# Side-chain changes in a minibinder against a CENP-V/GFA domain protein

The target was a CENP-V/GFA domain-containing protein from Sphingomonadales, possibly a single domain of it: MNSALSATCHCGAVGITIPAAPDYLNDCNCSLCVTRGGLWGYFSPADVTISGETHGYIRADLKQAALSTHWCAHCGSTTHWTALDPAYDRMGVNMRLFDPAAYARVEIRPIDGRSWEG

The starting design was an 83-residue minibinder: SKAEVERELLKELTRLLEGYGEKYGIPPFVIPVVHPPLAAKVRELVAANPGLSDDELHAKVAAEMRKMAREEIERLVEAHRNQ

Predicted complex (target, then binder):
């Protein structure tokens, strides 16, 4: 039985629990991700527990925005993204919130999000 | 039940789309854009076949769903390559 992993934002107000380390991480270079510092693991929203208040941003620069990207309402740590379509069974968790040992052996995949922005 | 079949098909649709995203390096802010219209087609196909058993319904809709997802992703990849 794999143990769930938990982390918080820097100030502790937002908590995230995931069922296990993700299969891989995306390191996206799009204009939002480079400013937010996200390193993304993917999960079904049904398997992720998030507590505490976050703010969300839906990219205003895209013709069709599909995600809300979130951060702690108090300290600003990037936490997660969710799809605007509630039937989309995937979300992103910022793995930088977790102990680096928890994802030290997980493959990091660079994603050229920048070339898809325009 | 038909509702259960629909929910499983919609989860399968997400997995298909994300698998293509991984294969072609399509970022997560792009892939979910195509989900709502494909999800709507899946719901329409489920609704259009009320006389099928759960297994028959899943098989029929899953086959069409896989075709639609592949075609849409191939369109995205081709359009991106032509930039």
């Amino acid at each position: 039985m794999n143990s769930a992993l938990s982390a918080t934002c820097h100030c502790g107000a937002v908590g995230i629990t995931i069922p296990a380390a993700p299969d891989y991480l995306n390191d996206c270079n799009c204009s939002l991700c480079v400013t937010r510092g996200g390193l993304w693991g993917y999960f079904s929203p049904a398997d992720v527990t998030i507590s505490g208040e976050t703010h969300g941003y839906i990219r205003a620069d895209l013709k069709q925005a599909a995600l809300s990207t979130h951060w702690c309402a108090h300290c600003g740590s990037t936490t997660h993204w969710t799809a605007l379509d509630p039937a989309y069974d995937r979300m992103g968790v910022n793995m930088r919130l977790f102990d680096p040992a928890a994802y030290a052996r997980v493959e990091i995949r660079p994603i050229d999000g920048r070339s898809w922005e325009g | 039940s038909k509702a259960e079949v629909e929910r499983e098909l919609l989860k399968e649709l997400t997995r298909l789309l994300e698998g293509y995203g991984e294969k072609y390096g399509i970022p997560p802010f792009v892939i979910p854009v195509v989900h709502p219209p494909l999800a709507a087609k899946v719901r329409e196909l489920v609704a259009a076949n009320p006389g099928l058993s759960d297994d028959e319904l899943h098989a029929k809709v899953a086959a069409e769903m896989r075709k639609m997802a592949r075609e849409e992703i191939e369109r995205l990849v081709e359009a991106h390559r032509n930039q």

The site on the target included a helical patch around W116, strand residues such as L67 and W81, and a loop running from D85 to R90. The binder laid its first two helices against that loop, while its own connecting loop and third helix met W116. Every structure and binding effect described here was computed, not measured.

## The flanks of the interface

The first step, H80→D in the binder's third helix, was predicted to bind worse than the starting design. Histidine had rested against target S115 and W116, whereas aspartate reached only W116. A short, charged side chain probably covered this patch less well than the ring.

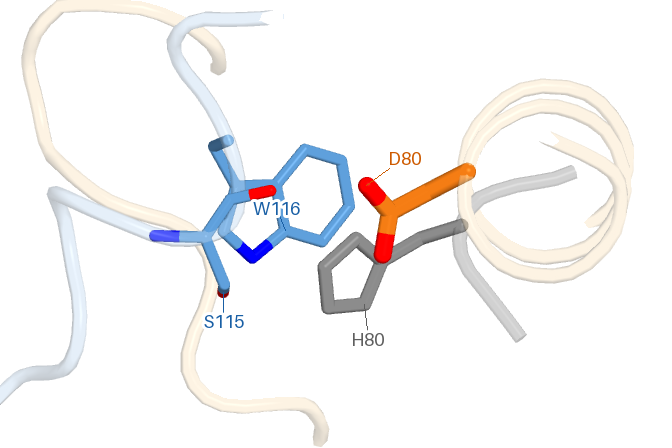
H80→D beside target S115 and W116, with the old side chain in gray, the new one in orange and target residues in blue. Throughout, dashed lines are the polar contacts of just the one model drawn; the text goes by what most predictions agree on, which may be fewer bonds.

E22→I, in helix 1, left predicted binding about the same. Glutamate had hydrogen-bonded to target Y24 and formed salt bridges with target R90 and R109. Isoleucine kept only the packing against Y24, while binder E18 gained a hydrogen bond to that tyrosine and binder T14 met R90. These gains may have offset the loss, or the salt bridges may have been worth little, as is common near solvent. The starting design remained the current lead.

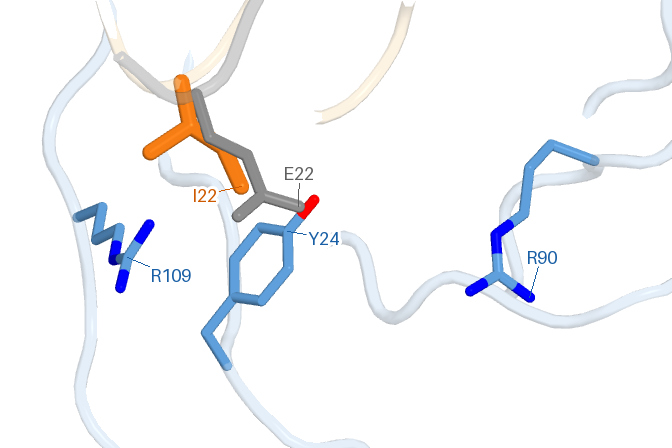
E22→I with target Y24, R90 and R109.

## The connecting loop and its surroundings

With F29→K, the binder was predicted to bind about as well as the current lead. Phenylalanine had touched target C30, L62, L67, G113, W116 and E117. Lysine kept L67 and otherwise lay against target C33, W40 and W81, while neighbouring binder residues traded contacts. Its long hydrocarbon stem may have supplied substitute packing, but the mutation was not kept.

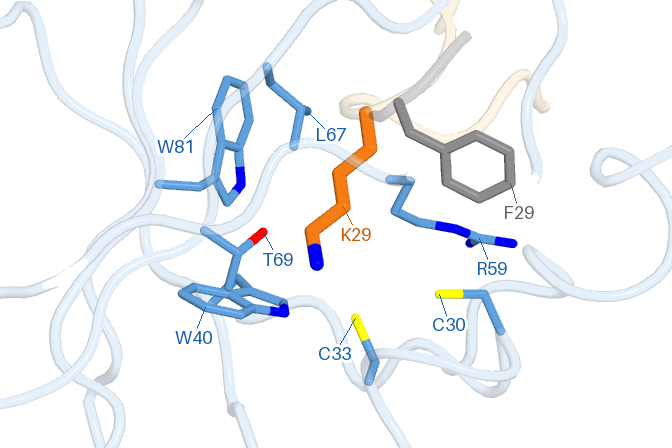
F29→K among target C30, C33, W40, L67 and W81.

P27→F gave a design predicted to bind far worse. Proline had nestled against target I111, G113 and W116. The mutant could not be placed on the target with confidence, so its contacts were unknown. Plausibly the large ring did not fit, or the loop needed proline's rigidity to hold its shape.

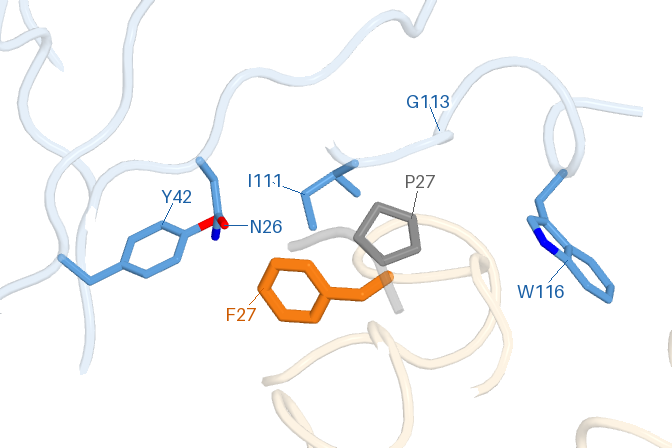
P27→F with target I111, G113 and W116.

The next step, P32→W in helix 2, was predicted to bind much worse. Proline had sat against target A66, L67 and Y88. Tryptophan gave up A66, reached target W81 and hydrogen-bonded to Y88. Elsewhere, however, binder I31 left Y88, binder K11 left target D89, and binder T14 lost its hydrogen bond to the D89 backbone. The bulky indole seemed to win local contacts by displacing the rest of the binder.

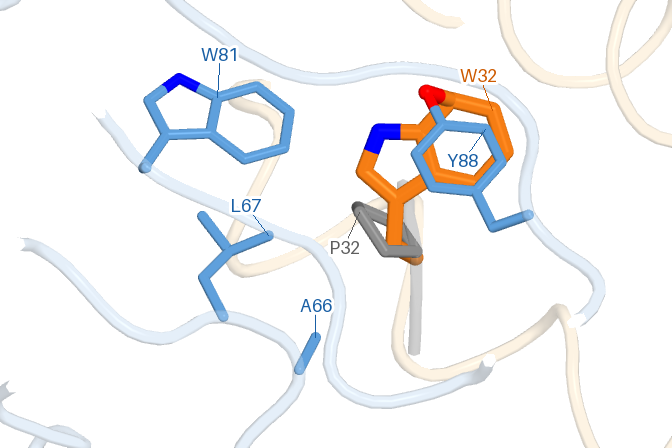
P32→W among target A66, L67, W81 and Y88.

Back in helix 3, H80→Y was predicted to bind worse. Tyrosine packed against target W116 and hydrogen-bonded to its backbone, and the backbone of binder G25 also bonded to W116. Yet the contact with target S115 disappeared, as did that between binder P32 and target L67. Both aspartate and tyrosine had given up S115, suggesting that histidine's fit across S115 and W116 mattered.

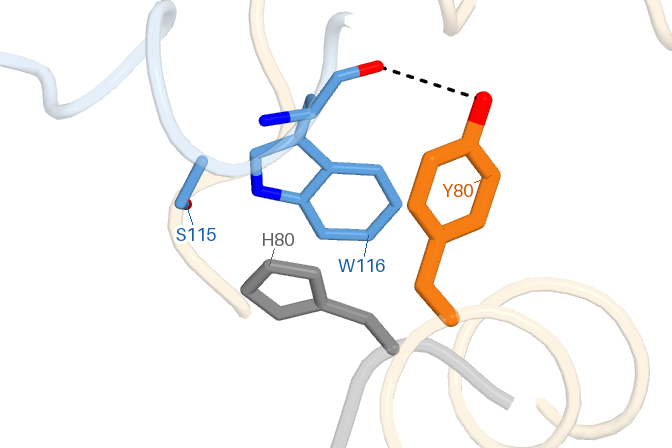
H80→Y beside target S115 and W116.

F29→L made little difference to predicted binding. Leucine retained target C30, L62, G113 and E117 but fell short of L67 and W116. The binder's G25 backbone gained a hydrogen bond to W116, while its I31 lost target Y88. Together with lysine, this suggested that an aromatic ring was optional here, despite its broad footprint. The current lead was still the starting design.

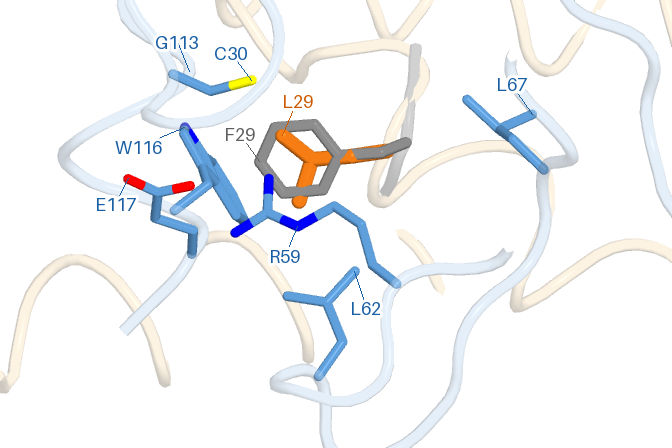
F29→L with target C30, L62, L67, G113, W116 and E117.

## Helix 2 beside target D85

The P36→V mutant was predicted to bind better and became the current lead. Valine touched target D85 just as proline had, while binder H35 lost its hydrogen bond to D85 and binder E18 its salt bridge to target R90. The contacts did not explain the gain. One possibility was a more regular helix, since valine restores the backbone hydrogen-bond donor that proline lacks.

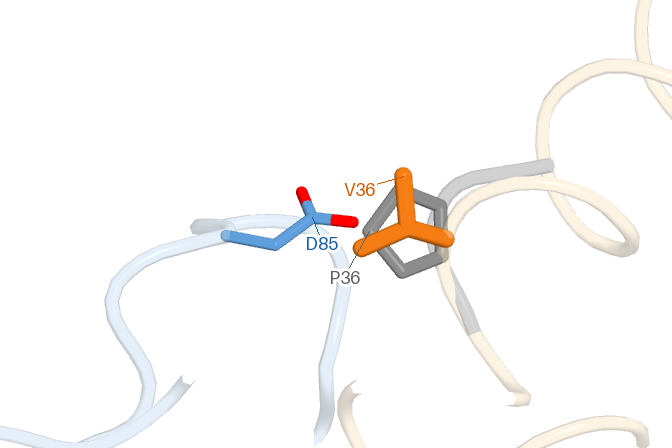
P36→V next to target D85.

H35→V, made on this new lead, was predicted to bind worse. Histidine had spanned target A87 and Y88, but valine reached only Y88. Binder K11 also slipped off target D89, and binder P32 off target L67. The shorter side chain probably gave less support against the target loop, and histidine stayed.

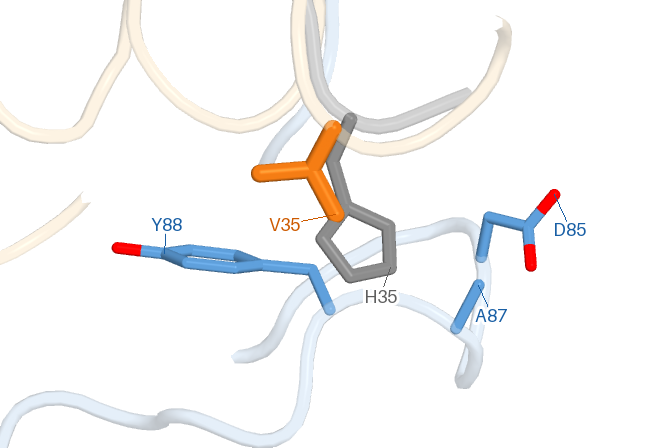
H35→V with target D85, A87 and Y88.

## Helix 1 and the turn beyond it

For K11→R, predicted binding was essentially unchanged. Both side chains lay against target D89 without forming a salt bridge. Exchanging one long, positive residue for another apparently offered nothing new, so lysine was retained.

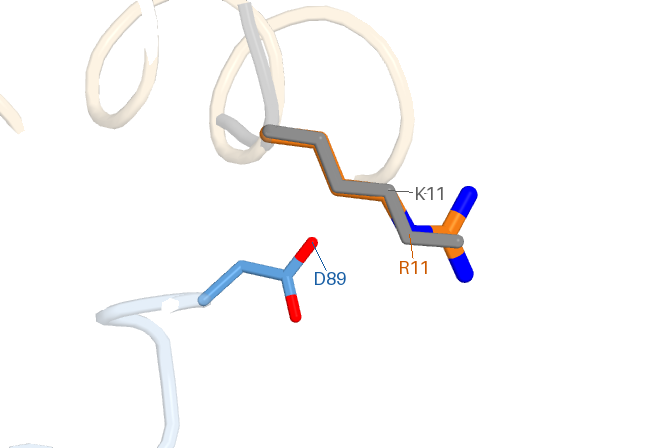
K11→R next to target D89.

T14→D produced a binder predicted to bind far worse. Threonine had packed against target Y88 and D89 and hydrogen-bonded to the D89 backbone. Aspartate lost these interactions and put a negative charge close to D89's own. Binder K11 came away from D89 too, and binder E18 from Y88. Repulsion and the missing hydrogen bond likely combined to loosen the helix.

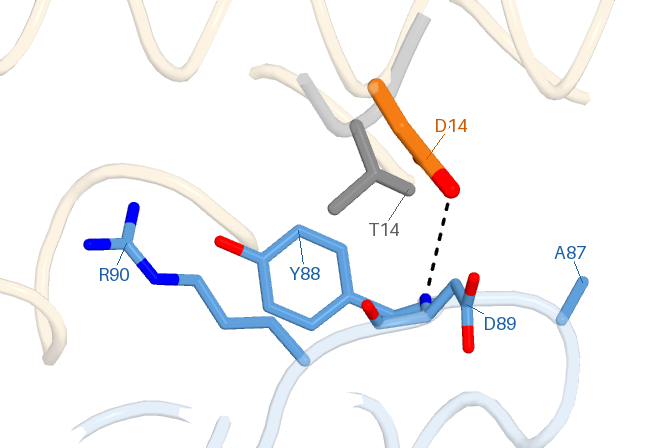
T14→D near target A87, Y88, D89 and R90.

Reversing a charge with E18→R gave a design predicted to bind worse. Glutamate had hydrogen-bonded to target Y88 and packed against both Y88 and R90. Arginine kept only the R90 contact, bringing positive charges together, and binder E22 lost its salt bridge to target R109. Electrostatic repulsion was a likely cause.

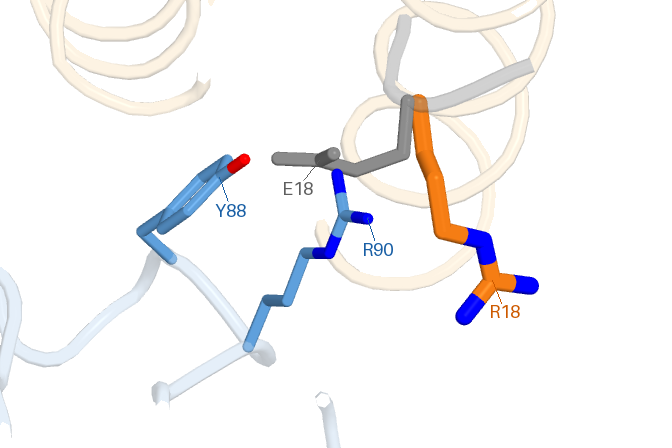
E18→R beside target Y88 and R90.

E22→F was predicted to bind much like the current lead and was not adopted. Glutamate's hydrogen bond to target Y24 and salt bridge to target R109 gave way to packing against both residues and a backbone hydrogen bond to R109. Binder H80 also gained a hydrogen bond to target S115. As with isoleucine, nonpolar contact seemed an even trade for the charge.

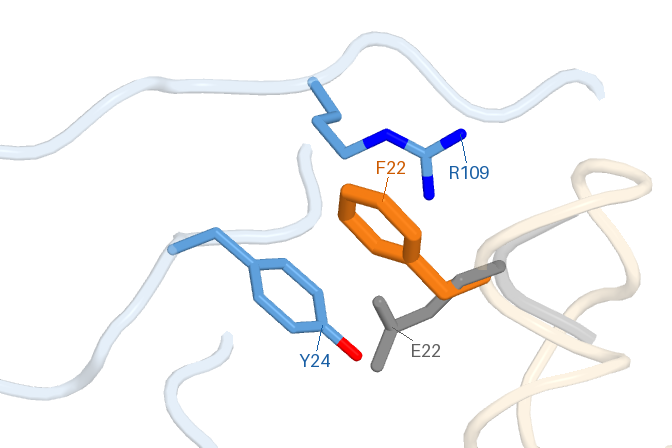
E22→F with target Y24 and R109.

In the binder's loop, G25→L had no clear effect on predicted binding. Glycine had only grazed target I111 and W116, and leucine merely brushed W116, so the extra bulk found little to grip. Binder E18 exchanged its interactions with target Y88 for a salt bridge to R90. Glycine was left in place.

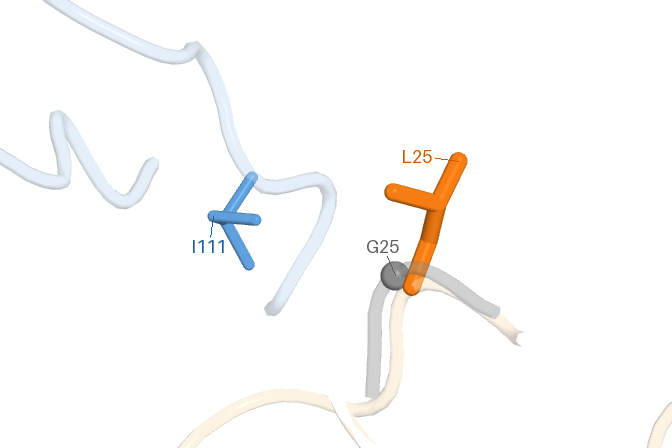
G25→L near target I111.

L10→W was predicted to bind better, and it joined P36→V in the current lead. Leucine had scarcely reached target A87, whereas tryptophan packed against it, although binder P32 lost touch with target A66. The larger ring probably helped by covering A87's nonpolar methyl group at the rim of the site, where there seemed to be room for it.

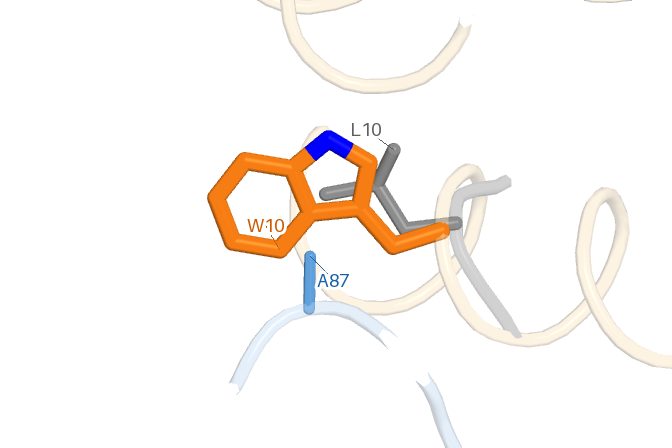
L10→W next to target A87.

E18→A yielded predicted binding on a par with the updated lead and was not kept. Alanine lost the hydrogen bond and packing with target Y88 but still touched R90. Binder E22 moved its salt bridge from target R109 to R90, and binder P32 regained target A66. Since alanine was tolerated, arginine's earlier penalty probably reflected its charge or bulk more than the loss of glutamate.

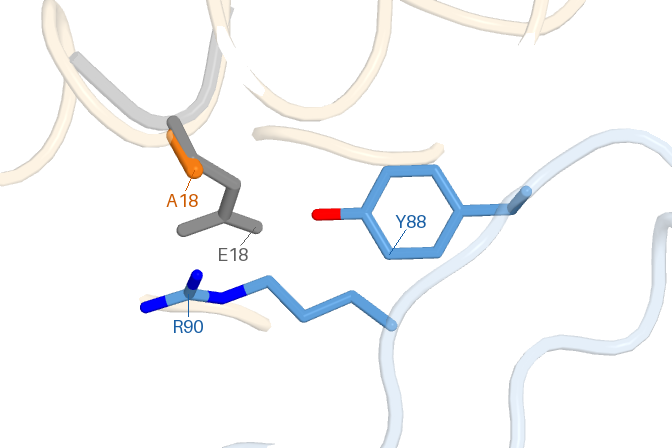
E18→A beside target Y88 and R90.

## The whole interface

The best design carried P36→V and L10→W. It was predicted to bind far better than the starting design, with a confidently modelled interface.

Its sequence was: SKAEVERELWKELTRLLEGYGEKYGIPPFVIPVVHVPLAAKVRELVAANPGLSDDELHAKVAAEMRKMAREEIERLVEAHRNQ

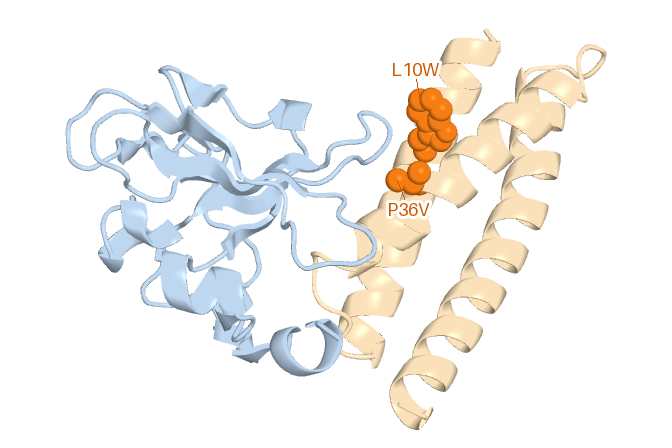
The final complex, with the target in pale blue, the binder in pale orange and the side chains that differ from the start as orange spheres.

Along the target's D85–R90 loop, the predictions favored a large aromatic at binder position 10 to cover A87, and threonine at 14 to bond with the D89 backbone. They preferred histidine to valine at 35, spanning A87 and Y88, and valine to proline at 36. Around target W116 and L67, they favored keeping the compact binder prolines at 27 and 32, with histidine at 80 lying across target S115 and W116.

Binder positions 11, 22, 25 and 29 tolerated the replacements tried, and 18 accepted alanine, so a rich set of contacts did not always mark an essential side chain. The predictions argued against large aromatics at 27 and 32, aspartate or tyrosine at 80, a negative charge at 14 facing target D89, and a positive charge at 18 facing target R90.